Scientist: The site on the bacterial enzyme 4-oxalomesaconate tautomerase combines a strand's backbone hydrogen-bonding groups, greasy side chains and scattered charges. How can a 94-residue minibinder satisfy all three?

The target sequence is: MTFDLASDLRAVPCILMRGGTSRGPFFLASDLPADIAARDRVLLAAMGSPDPRQIDGLGGAHPLTSKAGIVAPDTSGQADLAFTFAQLQPHADTVDTTPNCGNMLAAVVPFAIESGLIRPGADTTRVRVLTRNTGMLCDITVPTPGV

The starting binder is: MKVRIRDGKPYDEDGNLLSGKLLPLSTPDNYELFREIEEFLDAPENPDIIPFIKMMLFIRKVKNEDGEPFLALEIEVQEAGSKYPIPDEDLFDQ

Backbone model:
Amino acid sequence: MTFDLASDLRAVPCILMRGGTSRGPFFLASDLPADIAARDRVLLAAMGSPDPRQIDGLGGAHPLTSKAGIVAPDTSGQADLAFTFAQLQPHADTVDTTPNCGNMLAAVVPFAIESGLIRPGADTTRVRVLTRNTGMLCDITVPTPGV
Amino acid sequence: MKVRIRDGKPYDEDGNLLSGKLLPLSTPDNYELFREIEEFLDAPENPDIIPFIKMMLFIRKVKNEDGEPFLALEIEVQEAGSKYPIPDEDLFDQ
């Protein structure tokens, strides 16, 4: 194995978060490649797929622990944020963005605050999120006293 | 091992700071350490918070002994916290 620090390194910030009964890394869309194939290669590398054990990545060797979230400002005029859910599999090299995941969506507003996409409200933060997987709009309220 | 969060930073049982260290996950000791950091996310039924771990992922193009490229992952844990209540609204009817 040969390592080259100068030309072949990509540094990608993420926040590993629990959403409901799911958990996974969340990314700003701006920190990922814009090209979908390149984006998916980064997600696969981060998760450690394909590998049933995901030993070289963040995945937990189960579909429930092979989920990722991608968050951006919404530019369509419909919402404050856009969210893309990505389902990976331990043993496959696939990234499936067709389904939604309500569990992962629960962490979108905390992620957006921690990543600097939005500023929290004094007592509550109310955010409209467009789910890009299905085009649905969700209004989310998070209590944020002292945040 | 248990990870302890102090002043928004993760520490091991011996009091060593875990943030700022590169953890190549292919190393078994580092893989086990990461799993213990990750268990912080399994907040028990104390139900009002969403725990999180901020990280930098370093993804490198490397070559095996046959010269074939693959991607290797190292992580740097930067911060851990648990401060966000679960949102008020049911987002999907699942």
């Amino acid at each position: 194995m040969t390592f080259d620090l100068a030309s072949d390194l990509r540094a990608v910030p993420c926040i590993l978060m629990r959403g409901g009964t799911s958990r996974g890394p969340f990314f700003l869309a701006s920190d990922l490649p814009a090209d979908i194939a390149a984006r998916d290669r980064v997600l696969l590398a981060a998760m450690g797929s394909p590998d049933p054990r995901q030993i070289d990545g963040l995945g937990g060797a189960h579909p429930l622990t092979s989920k990722a979230g991608i968050v951006a400002p919404d530019t369509s005029g419909q919402a404050d944020l856009a969210f893309t859910f990505a389902q990976l599999q331990p043993h496959a090299d696939t990234v499936d963005t067709t389904p939604n995941c309500g569990n992962m969506l629960a962490a979108v507003v905390p992620f957006a605050i921690e990543s600097g996409l939005i500023r929290p409200g004094a007592d509550t933060t109310r955010v409209r999120v467009l789910t890009r997987n299905t085009g649905m709009l969700c209004d989310i309220t998070v209590p944020t006293p002292g945040v | 091992m248990k990870v302890r969060i102090r002043d928004g930073k993760p520490y091991d049982e011996d009091g060593n700071l875990l943030s700022g260290k590169l953890l190549p996950l292919s190393t078994p000791d580092n893989y086990e350490l990461f799993r213990e950091i990750e268990e912080f996310l399994d907040a028990p039924e104390n139900p009002d918070i969403i725990p999180f771990i901020k990280m930098m992922l370093f993804i490198r193009k490397v070559k095996n002994e046959d010269g074939e490229p693959f991607l290797a992952l190292e992580i740097e844990v930067q911060e851990a916290g648990s401060k966000y209540p679960i949102p008020d609204e049911d987002l999907f009817d699942q």

Colleague: Every structure and binding effect here is computed, not measured. Each mutant is compared with the parent, the best design so far. Edited residues are the binder's, and the residues they contact are the target's.

Scientist: What does P87V do? This loop proline rests against the target's A106, I140 and V142.

Colleague: It is predicted to be harmless. Valine keeps only V142, so the other contacts seem dispensable.

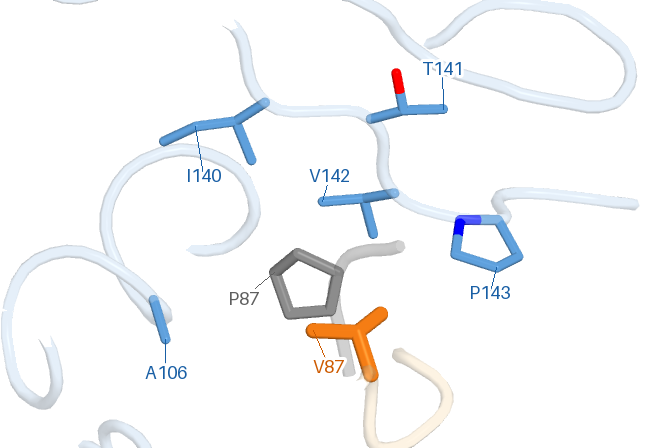
P87V near A106, I140 and V142, with the old side chain gray, the new one orange and target residues blue. These views use one predicted model apiece and draw its polar contacts as dashes; the discussion ignores those that don't recur across predictions.

Scientist: And M55L+L57V, on the binder strand that pairs with the target's? M55 touches C14, L16 and L58; L57 touches V12, C14, F27 and L58.

Colleague: The mutant scores level with the parent. L55 keeps methionine's partners, while V57 loses its side-chain contacts. Both backbone hydrogen bonds survive, perhaps mattering more.

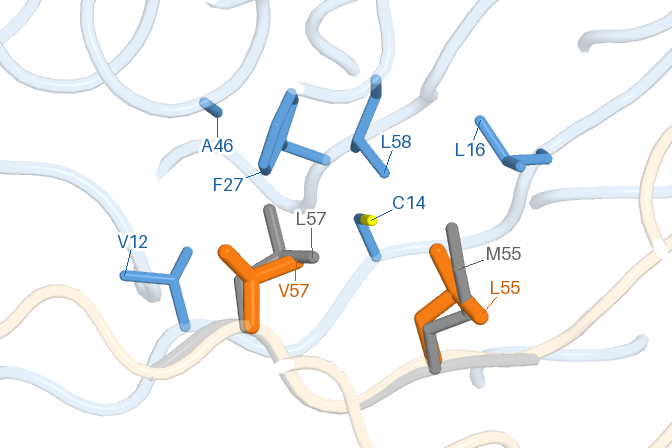
M55L+L57V beside V12, C14, L16, F27 and L58.

Scientist: What about E38D+K63T? E38, in the first helix, lies against L16 and R23; K63 has no lasting partner.

Colleague: Predicted binding is unchanged. D38 forms a salt bridge with R23 and T63 grazes T2 and D4, but hydrophobic contacts lost elsewhere may offset that.

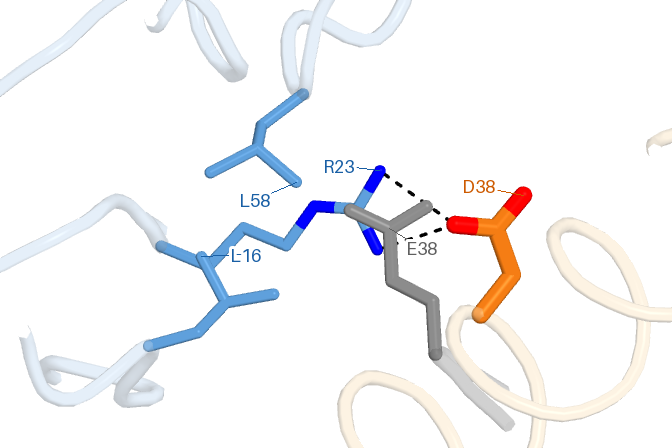
E38D with L16 and R23.

Scientist: Take F34L+I59F. Helical F34 covers L16 and L58; strand residue I59 touches A45 and hydrogen-bonds to R10's backbone.

Colleague: The pair is predicted to be harmless. F59 adds V12, V42 and A46, while L34 only skims G57 and L58. Gain and loss may cancel.

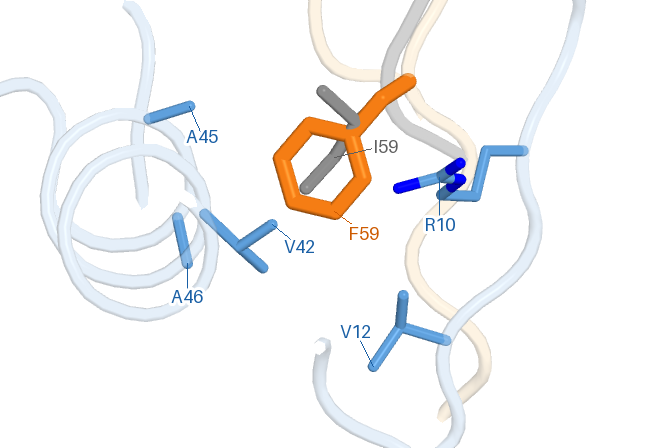
I59F among V12, V42, A45 and A46.

Scientist: Suppose E38A shortens the side chain that meets L16 and R23?

Colleague: It scores alongside the parent. Alanine hardly reaches R23, suggesting that an acid is unnecessary here.

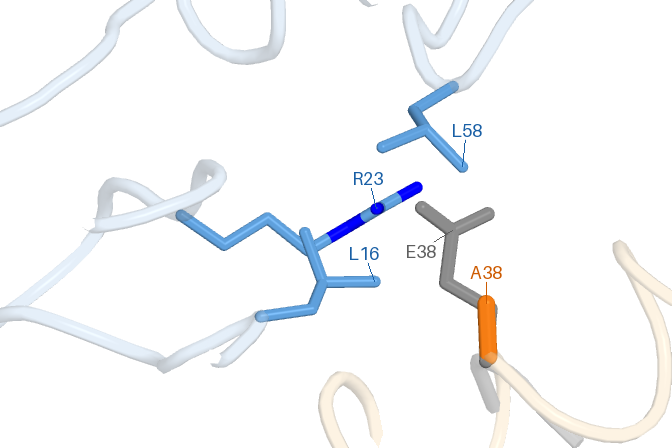
E38A facing L16 and R23.

Scientist: How does Y31H+K54R fare? Y31, in the first helix, touches I55; strand residue K54 lies along I15 and salt-bridges E114.

Colleague: Binding is predicted to hold steady. Both preserve those contacts, which probably explains it, and add hydrogen bonds to the backbones of I55 and E114, respectively.

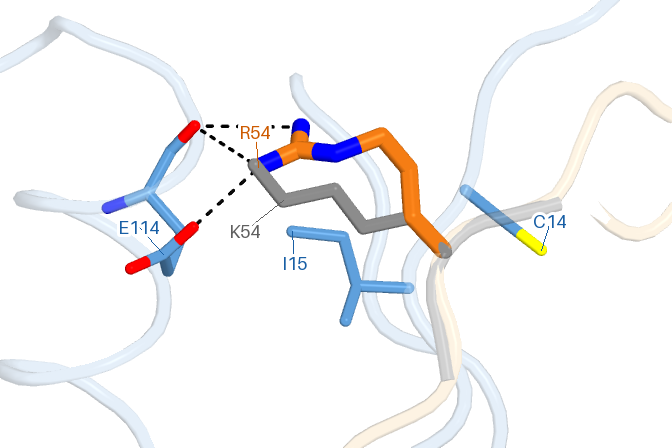
K54R beside I15 and E114.

Scientist: Neither K63 nor the loop residue E65 has a stable partner. What happens with K63M+E65K?

Colleague: Predicted binding stays put. M63 gains a backbone hydrogen bond to M1, perhaps worth little at a chain end, and K65 remains free.

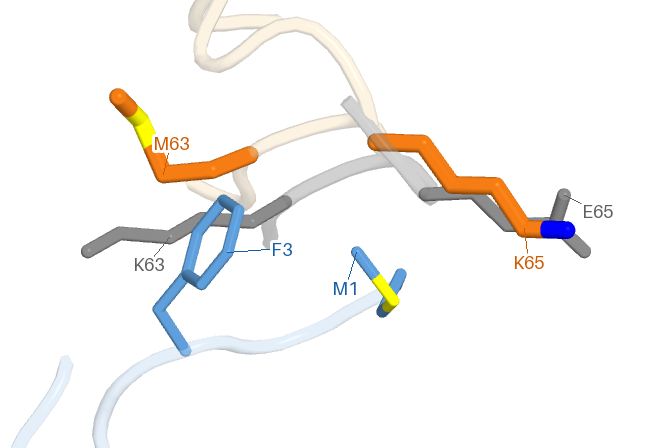
K63M+E65K near M1 and F3.

Scientist: And E65W, a large aromatic at that unengaged position?

Colleague: It is predicted to be harmless. Tryptophan finds no steady partner either, so its bulk apparently goes unused.

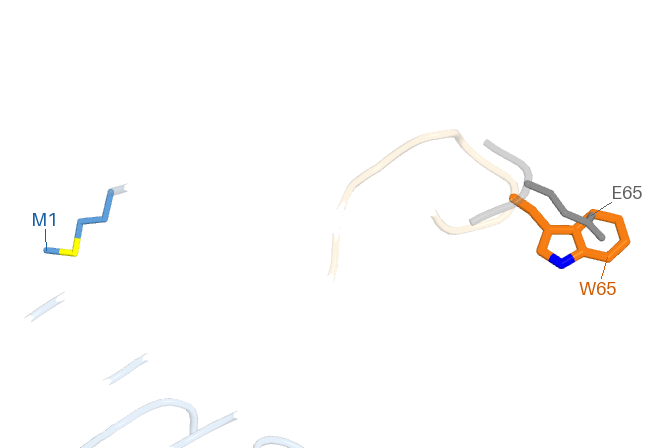
E65W near M1.

Scientist: Consider Y84G. This strand tyrosine contacts P110, I113 and V147, and hydrogen-bonds to E114.

Colleague: The mutant scores on a par with the parent. Glycine merely brushes P143, but the binder's K83 settles against P110 and E114, possibly compensating.

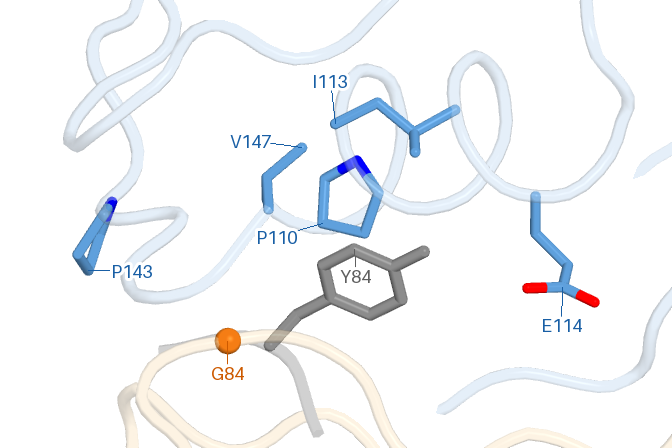
Y84G by P110, I113, E114 and V147.

Scientist: What of E38L+P51N? E38 meets L16 and R23, while strand residue P51 touches R18 and hydrogen-bonds to its backbone.

Colleague: This is predicted to strengthen binding, and it becomes the parent. L38 leans on R23, N51 makes only glancing contacts, and the binder's E79 no longer sits near the like-charged E114. Eased repulsion may help, but neither edit can be credited alone.

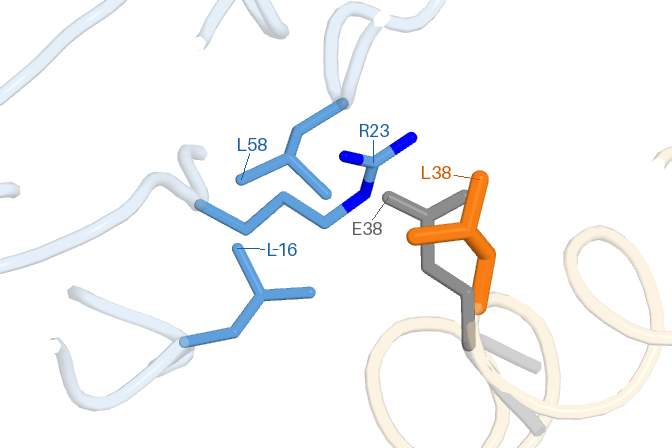
E38L with L16 and R23.

Scientist: From that parent, what does L41R+K54Q do? Helical L41 touches L16 and R23; K54 meets I15 and pairs with E114.

Colleague: It is predicted to weaken binding. The new arginine has no steady contact, Q54 keeps only I15, and the binder's D42 loses its salt bridge to R23. Lost charge pairs or lost hydrophobic cover could be responsible.

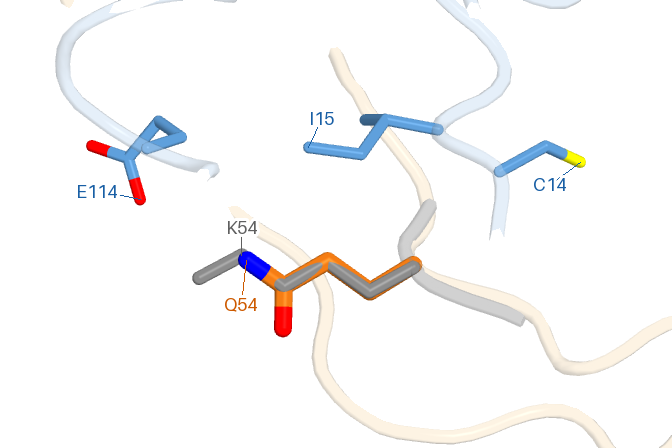
K54Q beside I15 and E114.

Scientist: And M56I+F92T? Strand residue M56 spans A11, V12 and P13; F92, in the second helix, now touches L105.

Colleague: Together they are predicted to be harmless. I56 retains only A11, while T92 hydrogen-bonds to L137's backbone, perhaps making up the difference.

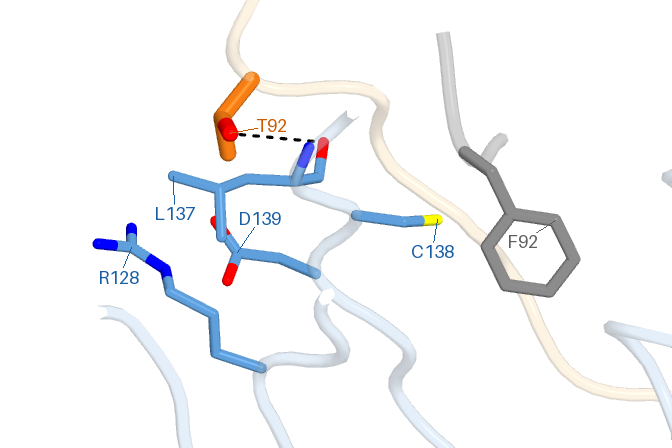
F92T near L137, with the old binder laid onto the new pose.

Scientist: What about L71I? This strand leucine contacts the target's F3, R41 and A45.

Colleague: It scores even with the parent. Isoleucine loses R41 but keeps the nonpolar F3 and A45, which seems sufficient.

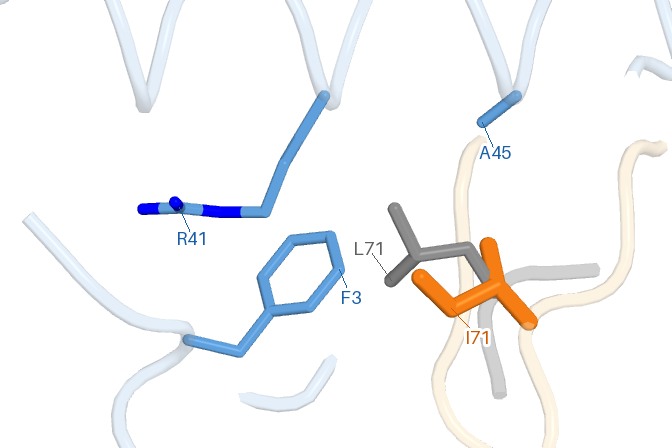
L71I with the target's F3, R41 and A45.

Scientist: How about I75P+F92Y? Strand residue I75 just grazes L58, and F92 touches L105.

Colleague: No shift in binding is predicted. P75 loses touch and Y92 moves to M136. Proline usually disturbs strands, and the contacts don't explain this tolerance.

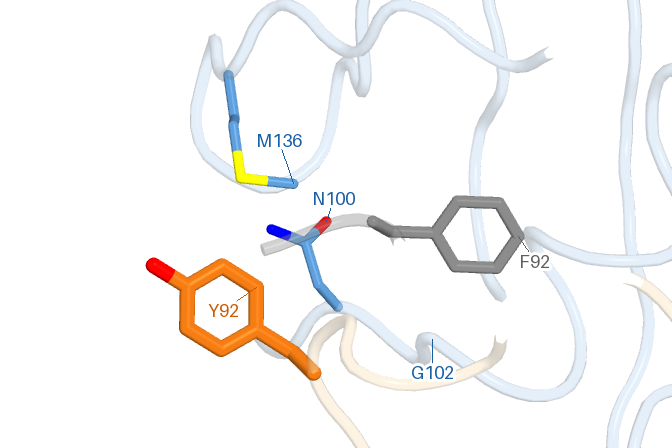
F92Y near M136, with the old binder laid onto the new pose.

Scientist: What if L57V+L71I come together? L57 reaches V12, C14, F27 and L58; L71 reaches F3, R41 and A45.

Colleague: This mutant scores above the parent and replaces it. V57 keeps just its backbone bond to V12, and I71 just F3. Elsewhere the binder's Y31 gains D56, P44 gains R18, and N51 bonds to R18's backbone, suggesting better seating. L71I alone is neutral, as is L57V with M55L on the starting design, so context seems to matter.

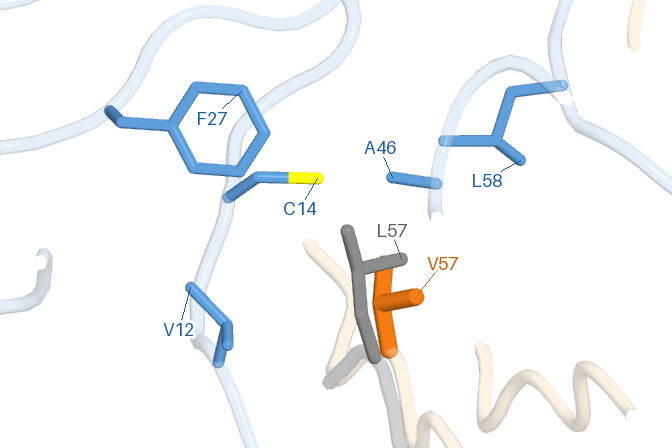
L57V near V12, C14, F27 and L58.

Scientist: On this parent, what does L25Y+M56A do? Loop residue L25 touches D56, and M56 covers A11, V12 and P13.

Colleague: It is predicted to be very harmful. Y25 contacts I55, G57 and L58, but A56 scarcely reaches V12 and P13, and the binder's K61 loses its backbone bond to D8. Tyrosine may displace the binder, or alanine may leave the strand poorly covered.

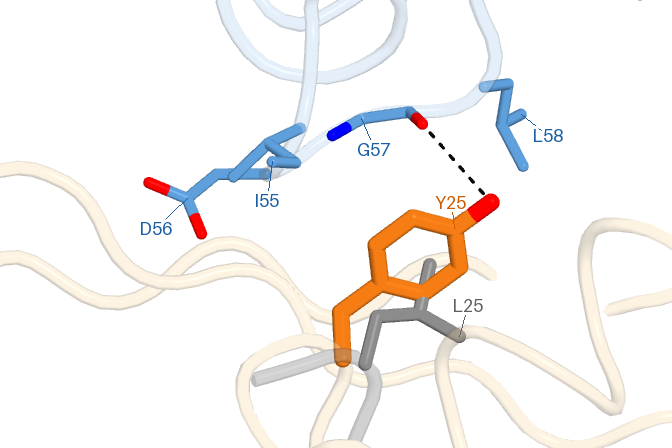
L25Y against I55, D56, G57 and L58.

Scientist: And L25G+I53E? L25 touches D56, while strand residue I53 hydrogen-bonds to L16's backbone.

Colleague: The mutant scores far below the parent. G25 loses contact, and the binder's Y31, F34 and P44 each lose a partner. E53 keeps the backbone bond but puts charge near the greasy L16. Either edit could account for the drop.

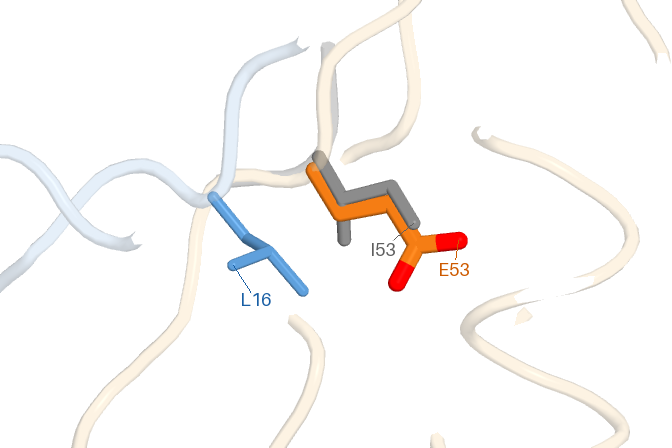
I53E next to L16.

Scientist: What does M55V do? Methionine touches C14, L16 and L58, and bonds to C14's backbone.

Colleague: It is predicted to be helpful, and is carried forward. Valine keeps C14, L16 and the bond, while the binder's I75 takes over L58. Valine's beta branching may suit the strand, which would fit the lack of gain from leucine in M55L+L57V.

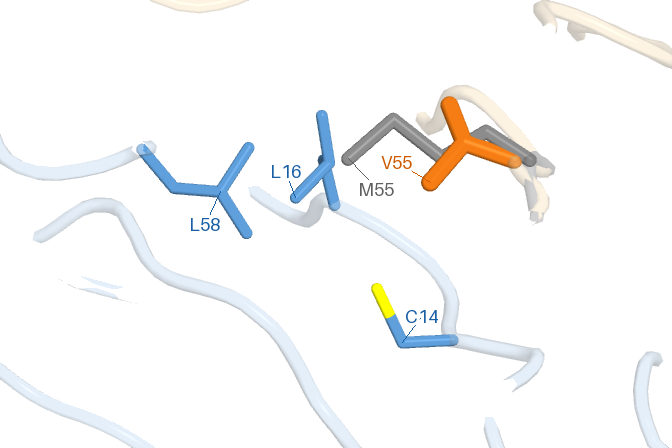
M55V with C14, L16 and L58.

Scientist: Which design is best overall?

Colleague: The one carrying E38L+P51N+M55V+L57V+L71I. It scores far above the start, with a confidently predicted interface.

Its sequence is: MKVRIRDGKPYDEDGNLLSGKLLPLSTPDNYELFREILEFLDAPENPDIINFIKVMVFIRKVKNEDGEPFIALEIEVQEAGSKYPIPDEDLFDQ

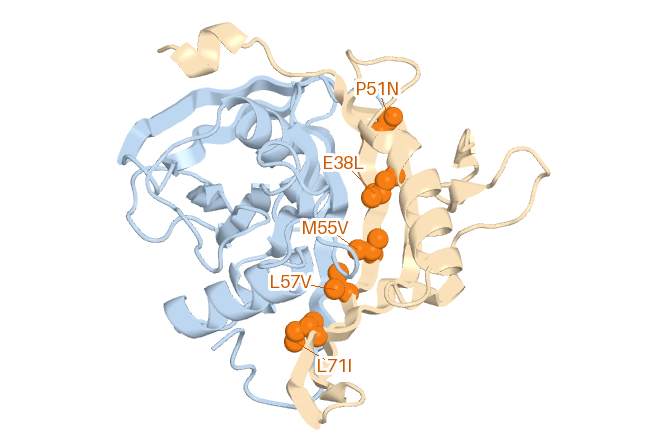
The final complex, with the target pale blue, the binder pale orange and side chains differing from the start as orange spheres.

Scientist: So what does this target want from a binder?

Colleague: The predictions favor a paired strand, with binder positions 53, 55, 57, 59 and 61 hydrogen-bonding to the backbones of the target's L16, C14, V12, R10 and D8. Compact valine suits 55 and, alongside I71, 57. They also favor keeping the binder's L25 against D56, I53 nonpolar, a sizable hydrophobic residue at 56, L41 over L16, D42 paired with R23, and a positive charge at 54 for E114. Position 38 needs no acid, and 63, 65, 84, 87 and 92 tolerate the changes tried.

Most of that advice rests on paired edits, so it is tentative, as are the things to avoid: tyrosine or glycine at 25, alanine at 56, charge at 41 or 53, and a neutral 54. More contacts alone do not bring stronger predicted binding.